# Mutating a minibinder against a UspA domain-containing protein

The surface that the binder covers consists of a β-strand, the loops at either end of it and two helical segments, and it mixes hydrophobic side chains with polar ones. It belongs to a UspA domain-containing protein from Ranunculales, of which the target sequence may represent a single domain.

Target sequence: MEMTRKILVVVEEVEVARTALQWALHNLLRFGDLIILLHVFPSTRSRNKNKQRSLRLKGFQLALSFKDICDQVPDAKVEIVVREGDQDGRTIASTISEVSASDLVLGLHDRSFLHR

The starting design is a minibinder of 93 residues: MPIIEIMFSTLNLPKGELRIIKFEEIRSNGTIDFIRFTFEDEEGNRLLVIVVFPIAKKDPDNERMEEALRELIEIAREAFRRFEEEERRRRER

Structure prediction before any mutation:
């Protein structure tokens, strides 16, 4: 009857991002929900295709390590999305709309998406 | 602890803009573990955003929270704008 609820979880190589996923699994997830693990990797200045390919692979490997965390919950439905983006916010927003996510989970950390 | 009301809740944007309709603060041992924001557009569509804080940190100061809220508002605004665009394209099939 009700369509599947989709929870977008931002995957980053920081501990708070893992904590955010764990929180979502224990406190937010309901039976039948779809977890979408989103990792955004930066565009390279040089446009080197081998470097971009390497960044995408590392991002996917990181997302797989987050998927392993999701395996604690039996029957959890998990998908991985790895996107290239210069600004994480815009890429996160476009992904939310494309998959029709109703929930966004992320960890707050001190790094800025701006230079500095 | 009461729900945090931050100055950004008074930043209702012009008509057609996203609004924050709810703040929820969840604490463990007196330290904020996470905050949940509920954003709503003029048509009643909602997006829930959960921000998780590093466990070993004390509560974020107002400036850091203000920055996070601005970024979350922009993410939400762009998501709703793109969602409306995609729904319109689907209806034109």

All structures and effects here come from computational prediction, not measurement, and real binding may differ. Each mutant is made from the baseline, the best design so far, and is compared with it. Mutated positions always belong to the binder. At the outset, the calculation cannot place the binder on the target with confidence.

## The third strand and the second helix

Changing I to G at position 50 is computed to be unfavorable. Neither this mutant nor the starting design has a reliable placement, so contacts cannot explain the result. Position 50 lies in the binder's third strand, and glycine, which lacks a side chain and forms β-structure poorly, may weaken it.

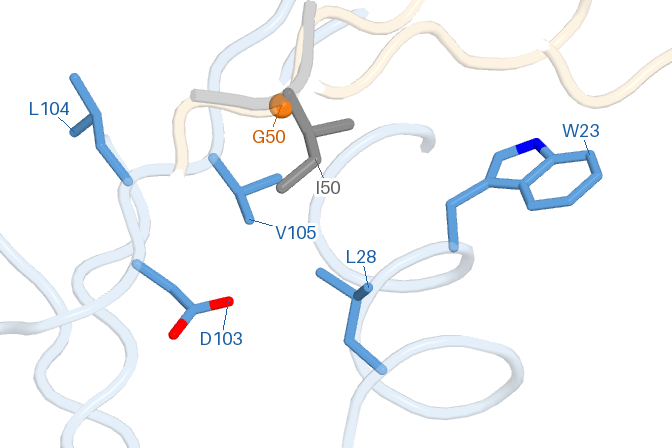
I to G at binder position 50, with the old side chain in gray, the new residue in orange and target W23, L28, D103, L104 and V105 in blue. These views use one predicted model apiece and draw its polar contacts as dashes; some don't hold up in repeat predictions, and the text doesn't count them.

A mutant combining I to T at position 55 with E to Q at position 71 comes out ahead in the prediction. The binder now has a defined place on the target. Its Q71, in the second helix, rests against target L114, while T55, in a loop, makes no consistent contact. Removing a charge beside a leucine could help, but the two effects are not separated. Both mutations enter the baseline.

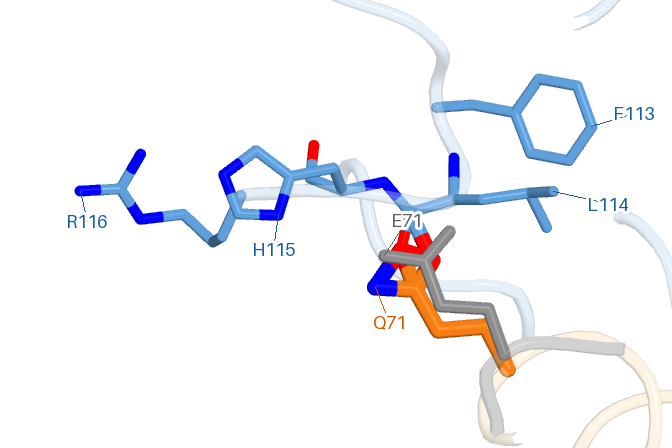
E to Q at position 71, shown with target F113, L114, H115 and R116.

Together, L to Q at position 47, V to W at position 52 and F to L at position 53 are predicted to diminish binding greatly. In the baseline, these third-strand residues all meet the target: L47 touches its I96 and S102, V52 its T19 and A20, and F53 its L108. The backbone of V52 also hydrogen-bonds to target L106 and L108, pairing strand with strand. The mutant has no dependable placement, and any of the changes could be responsible.

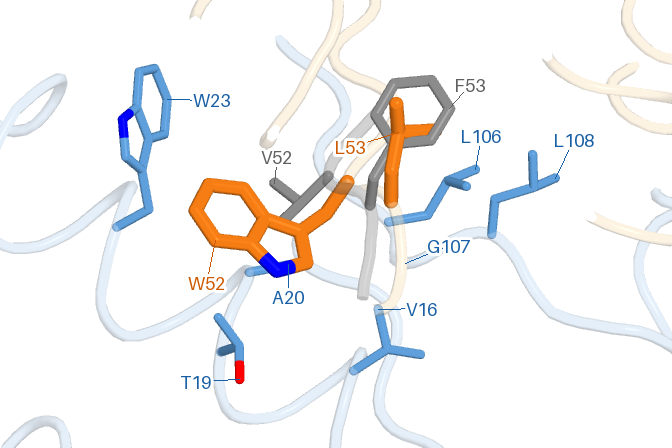
V to W at position 52 and F to L at position 53, with target residues including T19, A20, W23 and L108.

On its own, V to Y at position 52 is strongly disfavored by the calculation. The binder again loses its defined position. Valine suits β-structure and fits against the small target residues T19 and A20. An aromatic ring probably cannot fit there while the backbones stay paired, which would also account for the tryptophan mutant.

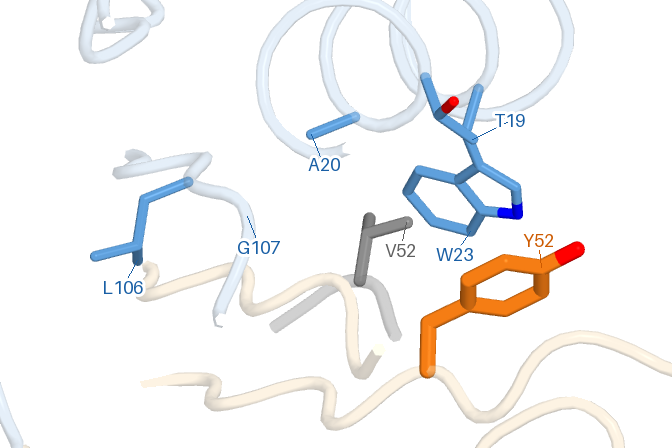
V to Y at position 52, shown with target T19, A20, W23, L106 and G107.

## The helical face and its neighbors

The prediction is essentially unchanged by I to V at position 75 together with R to Q at position 82. Both lie in the second helix. Valine keeps the isoleucine's contacts with target G89 and A93 and adds target F113. Glutamine stays beside target S94 and S97, now with hydrogen bonds, while binder V51 loses touch with target L106. These gains and losses may offset one another, and the baseline stays.

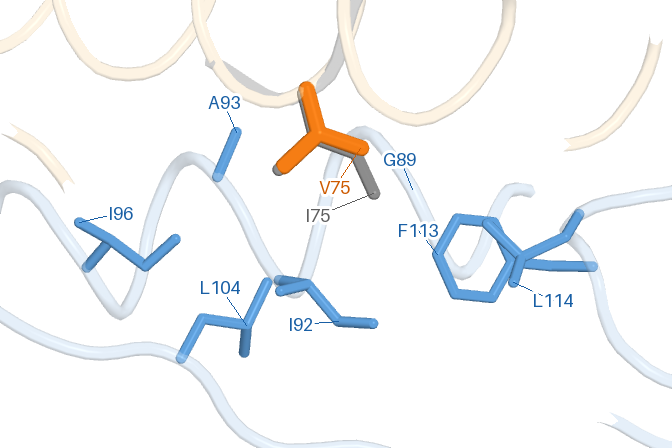
I to V at position 75, with target residues including G89, I92, A93 and F113.

Pairing F to Y at position 34 with R to L at position 82 is computed to be neutral. Either ring at position 34, in the second strand, lies against target W23, and leucine covers target S94 and S97 as arginine did. Binder Q71 and L72 also gain contact with target F113. Position 82 appears not to need its charge, but neither mutation is kept from this mutant.

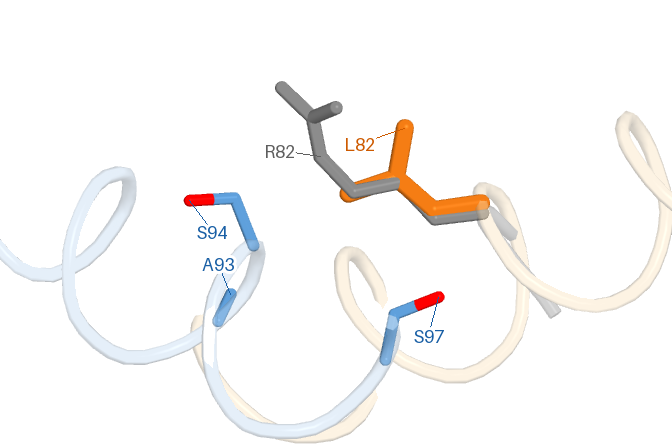
R to L at position 82, shown with target A93, S94 and S97.

With R to D at position 64 and Q to L at position 71, the design falls far behind in the prediction. In the baseline's second helix, R64 forms a salt bridge with target D110 and Q71 touches target L114. The mutant cannot be placed reliably. Putting an aspartate opposite another aspartate is a plausible cause, although the leucine may contribute too.

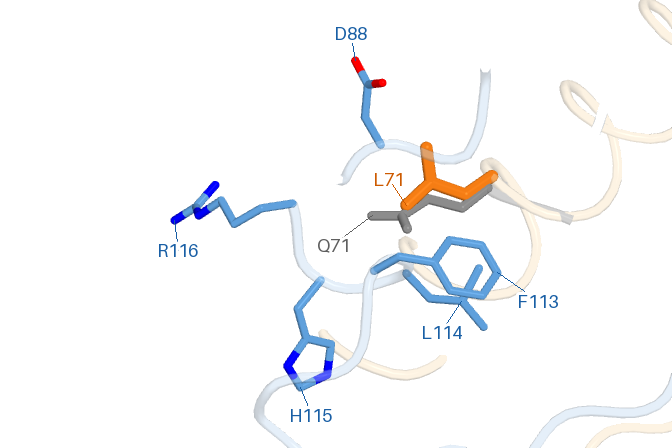
Q to L at position 71, shown with target D88, F113, L114, H115 and R116.

The calculation neither favors nor disfavors L to K at position 48 combined with E to Y at position 78. Lysine loses the leucine's contact with target D103 but retains the backbone hydrogen bonds to target S102 and L104, suggesting that the main chain matters most here. Tyrosine touches target A93, as glutamate did, and binder R82 gains a salt bridge with target E98. The baseline is retained.

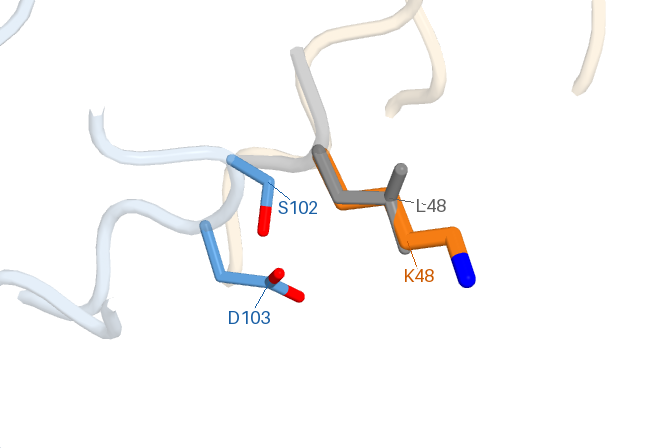
L to K at position 48, beside target S102 and D103.

## Close contacts along the strand and helix

A mutant carrying V to I at position 49 and P to M at position 54 is computed to be highly unfavorable. Binder V49 had rested on target L104, and P54, in the loop just beyond the third strand, on target V16. No convincing placement remains. Isoleucine may crowd the paired strands, or losing proline may loosen the loop.

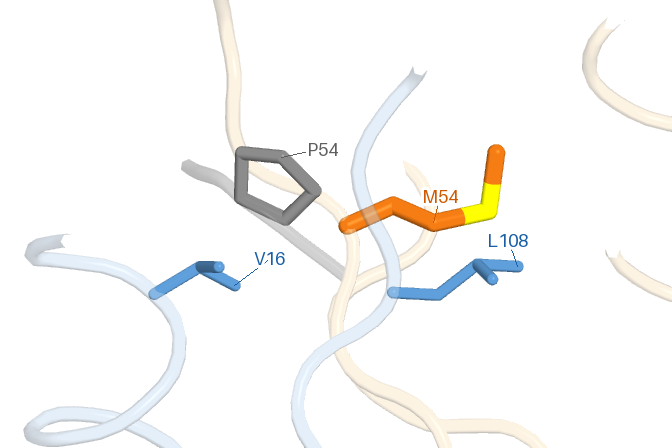
P to M at position 54, shown with target V16 and L108.

Mutating A to S at position 68 and E to S at position 86 is predicted to diminish binding. In the second helix, A68 only grazed target L108 and L114, while E86 hydrogen-bonded to target S97. The mutant's placement is uncertain. Serine favors helices less than either original residue, and it brings a hydroxyl near leucines at one site and shortens a hydrogen-bonding side chain at the other.

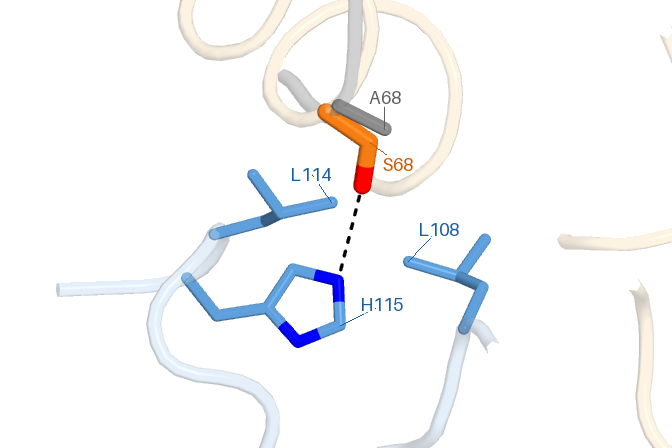
A to S at position 68, shown with target L108, L114 and H115.

The combination of R to L at position 36 and A to R at position 79 is disfavored by the calculation. Binder R36, in the second strand, had no lasting target contact, whereas A79 sat against target A93 and I96. The mutant has no settled position. A charged group may be ill suited to that nonpolar patch, though an effect of position 36 on the fold cannot be excluded.

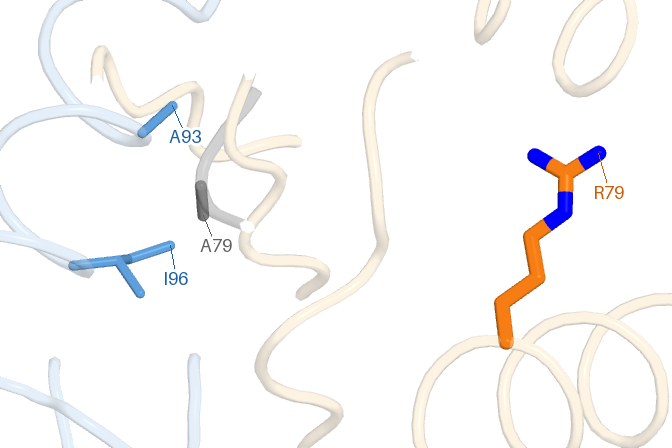
A to R at position 79, with the mutant laid onto the earlier design's pose beside target A93 and I96.

Exchanging L to I at position 47 and I to L at position 75 is predicted to diminish binding sharply. Binder L47 had contacted target I96 and S102, and I75 target G89 and A93, but the mutant cannot be positioned with confidence. As the residues are isomers, shape probably matters at one site or both. The valine tolerated at position 75 shares isoleucine's branch next to the backbone, which leucine lacks.

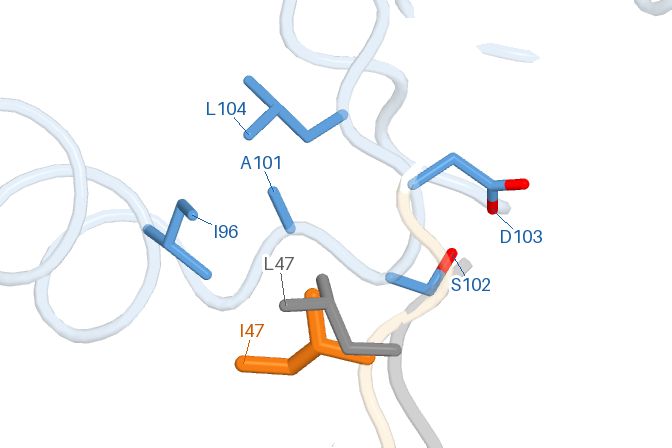
L to I at position 47, with target I96, A101, S102, D103 and L104.

Introducing A to M at position 79 and F to N at position 83 leaves predicted binding about the same. Methionine keeps contact with target I96 and trades target A93 for S97. Asparagine hydrogen-bonds to that serine, which phenylalanine had only brushed. Position 79 can evidently hold a longer side chain, so charge is a likelier difficulty for arginine than length alone. Neither mutation is carried forward.

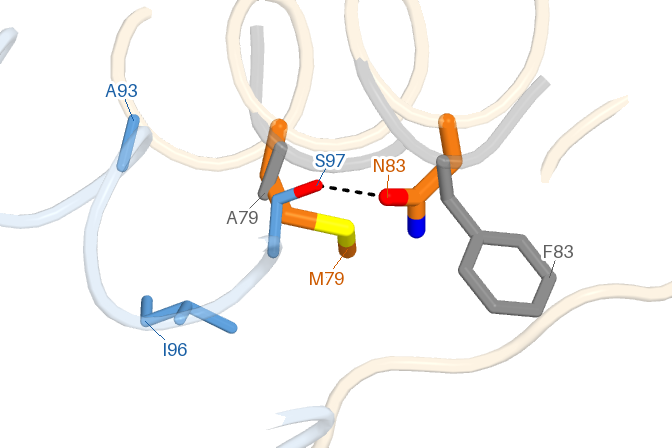
A to M at position 79 and F to N at position 83, with target A93, I96 and S97.

## Around the paired strands

A mutant with I to Y at position 50, L to I at position 72 and F to I at position 83 is favored by the calculation. Tyrosine preserves the isoleucine's contacts with target W23 and V105 and its backbone bonds to target L104 and L106. It also reaches target L28 and hydrogen-bonds to target D103. In the helix, I72 gives up the contact with target L114, and I83 sits more fully against target S97. The ring's wider coverage is an attractive explanation, but it is not tested alone. All three mutations join the baseline.

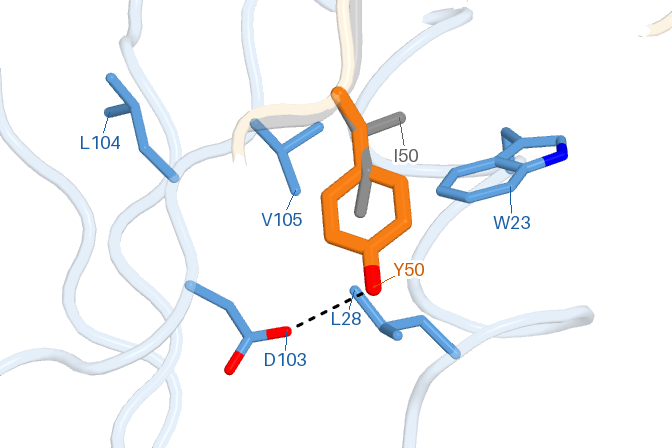
I to Y at position 50, shown with target W23, L28, D103, L104 and V105.

Adding F to Y at position 34 and L to T at position 48 is predicted to boost binding. The contacts offer little explanation: Y34 still meets target W23, T48 keeps the backbone bonds to target S102 and L104, and binder Y50 even loses its hydrogen bond to target D103. Threonine's preference for β-structure may help, since Y34 appeared earlier in a neutral pair, but that remains an inference. Both mutations are carried forward.

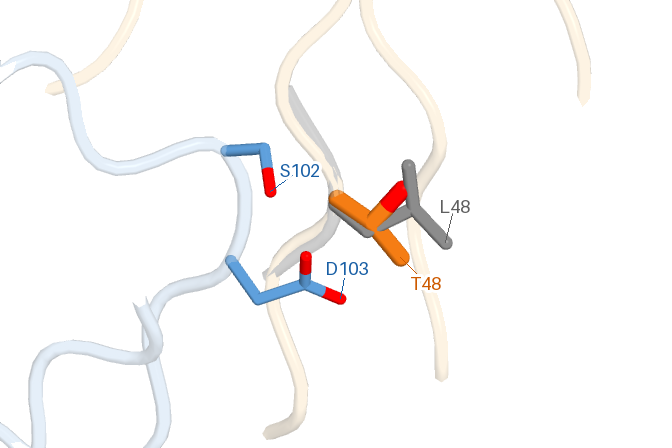
L to T at position 48, beside target S102 and D103.

Combining A to V at position 68, I to K at position 75 and A to M at position 79 is computed to be unfavorable. The binder shifts on the target. Its V68 now touches target F113, its V51 and M65 reach target L108, and M65 also meets target H109. However, positions 75 and 79 disengage from the target helix bearing I92, A93 and I96, and binder V52, R64 and E78 lose contact with target T19, D110 and A93, respectively. Since M79 was tolerated before, suspicion falls on the lysine's charge in a nonpolar site or on the bulk of V68.

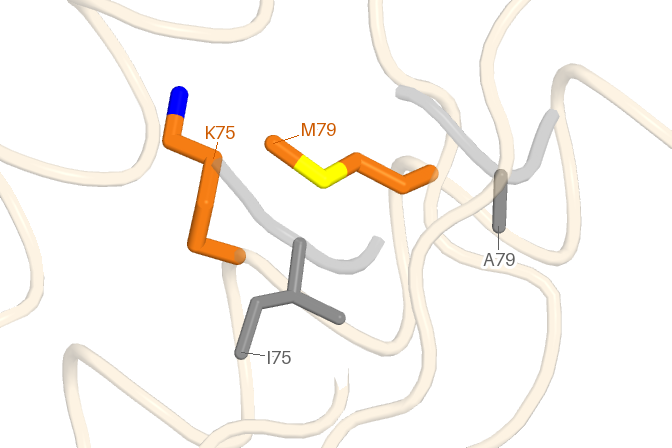
I to K at position 75 and A to M at position 79, with the old binder laid onto the new pose and no target residue near enough to be drawn.

The mutant with V to N at position 51 and P to K at position 54 comes out behind in the prediction. Asparagine exchanges the valine's contact with target L106 for one with target L108, including a hydrogen bond to its backbone. Lysine leaves target V16 and only skims target T19, which binder V52 no longer touches. The new hydrogen bond apparently does not make up for the lost nonpolar contacts.

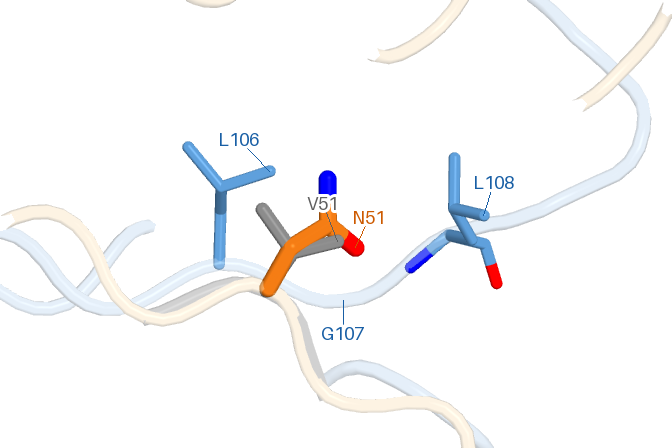
V to N at position 51, shown with target L106, G107 and L108.

Changing M to V at position 65 is computed to be favorable. Neither residue makes a persistent target contact from this second-helix site, so the interface does not explain the gain, which may arise within the binder. The mutation is kept.

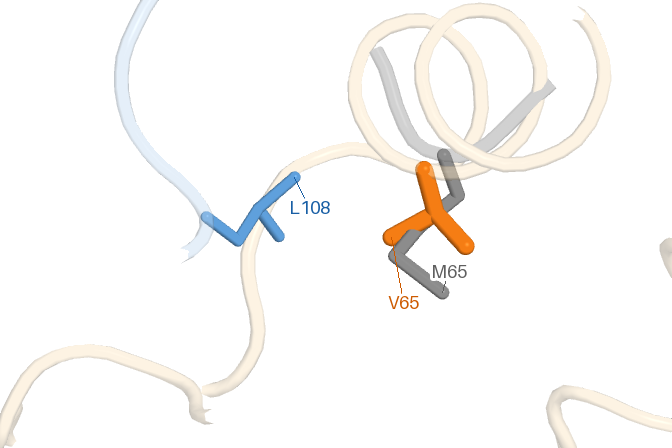
M to V at position 65, shown with target L108.

## The interface as a whole

That mutant is the best design overall. It comes out far ahead of the start in the prediction, with a confidently modelled interface, and carries the new residues Y34, T48, Y50, T55, V65, Q71, I72 and I83.

Its sequence is: MPIIEIMFSTLNLPKGELRIIKFEEIRSNGTIDYIRFTFEDEEGNRLTVYVVFPTAKKDPDNERVEEALRQIIEIAREAFRRIEEEERRRRER

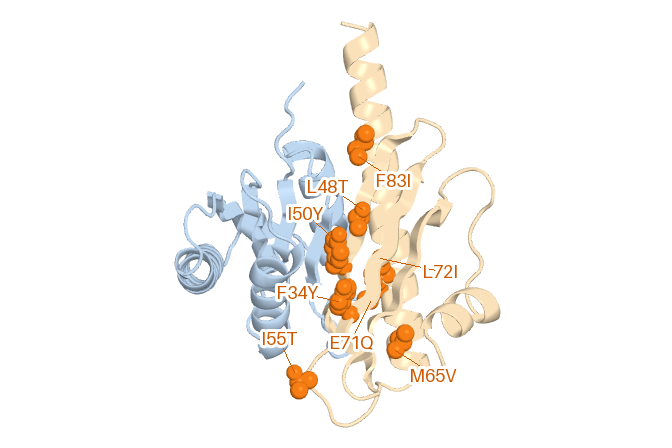
The final complex, with the target in pale blue, the binder in pale orange and side chains that differ from the start as orange spheres.

The predictions favor a binder that pairs a strand with the target's S102 to L108 segment, through the backbone at positions 48, 50 and 52. Position 52 calls for a compact side chain such as valine against target T19 and A20. Position 50, by contrast, accommodates a tyrosine spanning target W23, L28 and V105, with a second aromatic ring from position 34 beside W23. Binder L47, V49, V51, F53 and P54 complete the nonpolar surface and are best retained, although they were changed only in combinations.

Along the helix, the favored arrangement has isoleucine or valine at position 75 facing target G89 and A93, an uncharged residue at 79 against target I96, glutamine at 71 by target L114 and arginine at 64 near target H109 and D110. Positions 78, 82 and 83 accept more varied chemistry.

The clearest things to avoid are an aromatic ring at position 52 and glycine at 50. With less certainty, the predictions also argue against a negative charge at 64, positive charges at 75 or 79, losing the proline at 54, and assuming that leucine and isoleucine are interchangeable where the two proteins fit closely.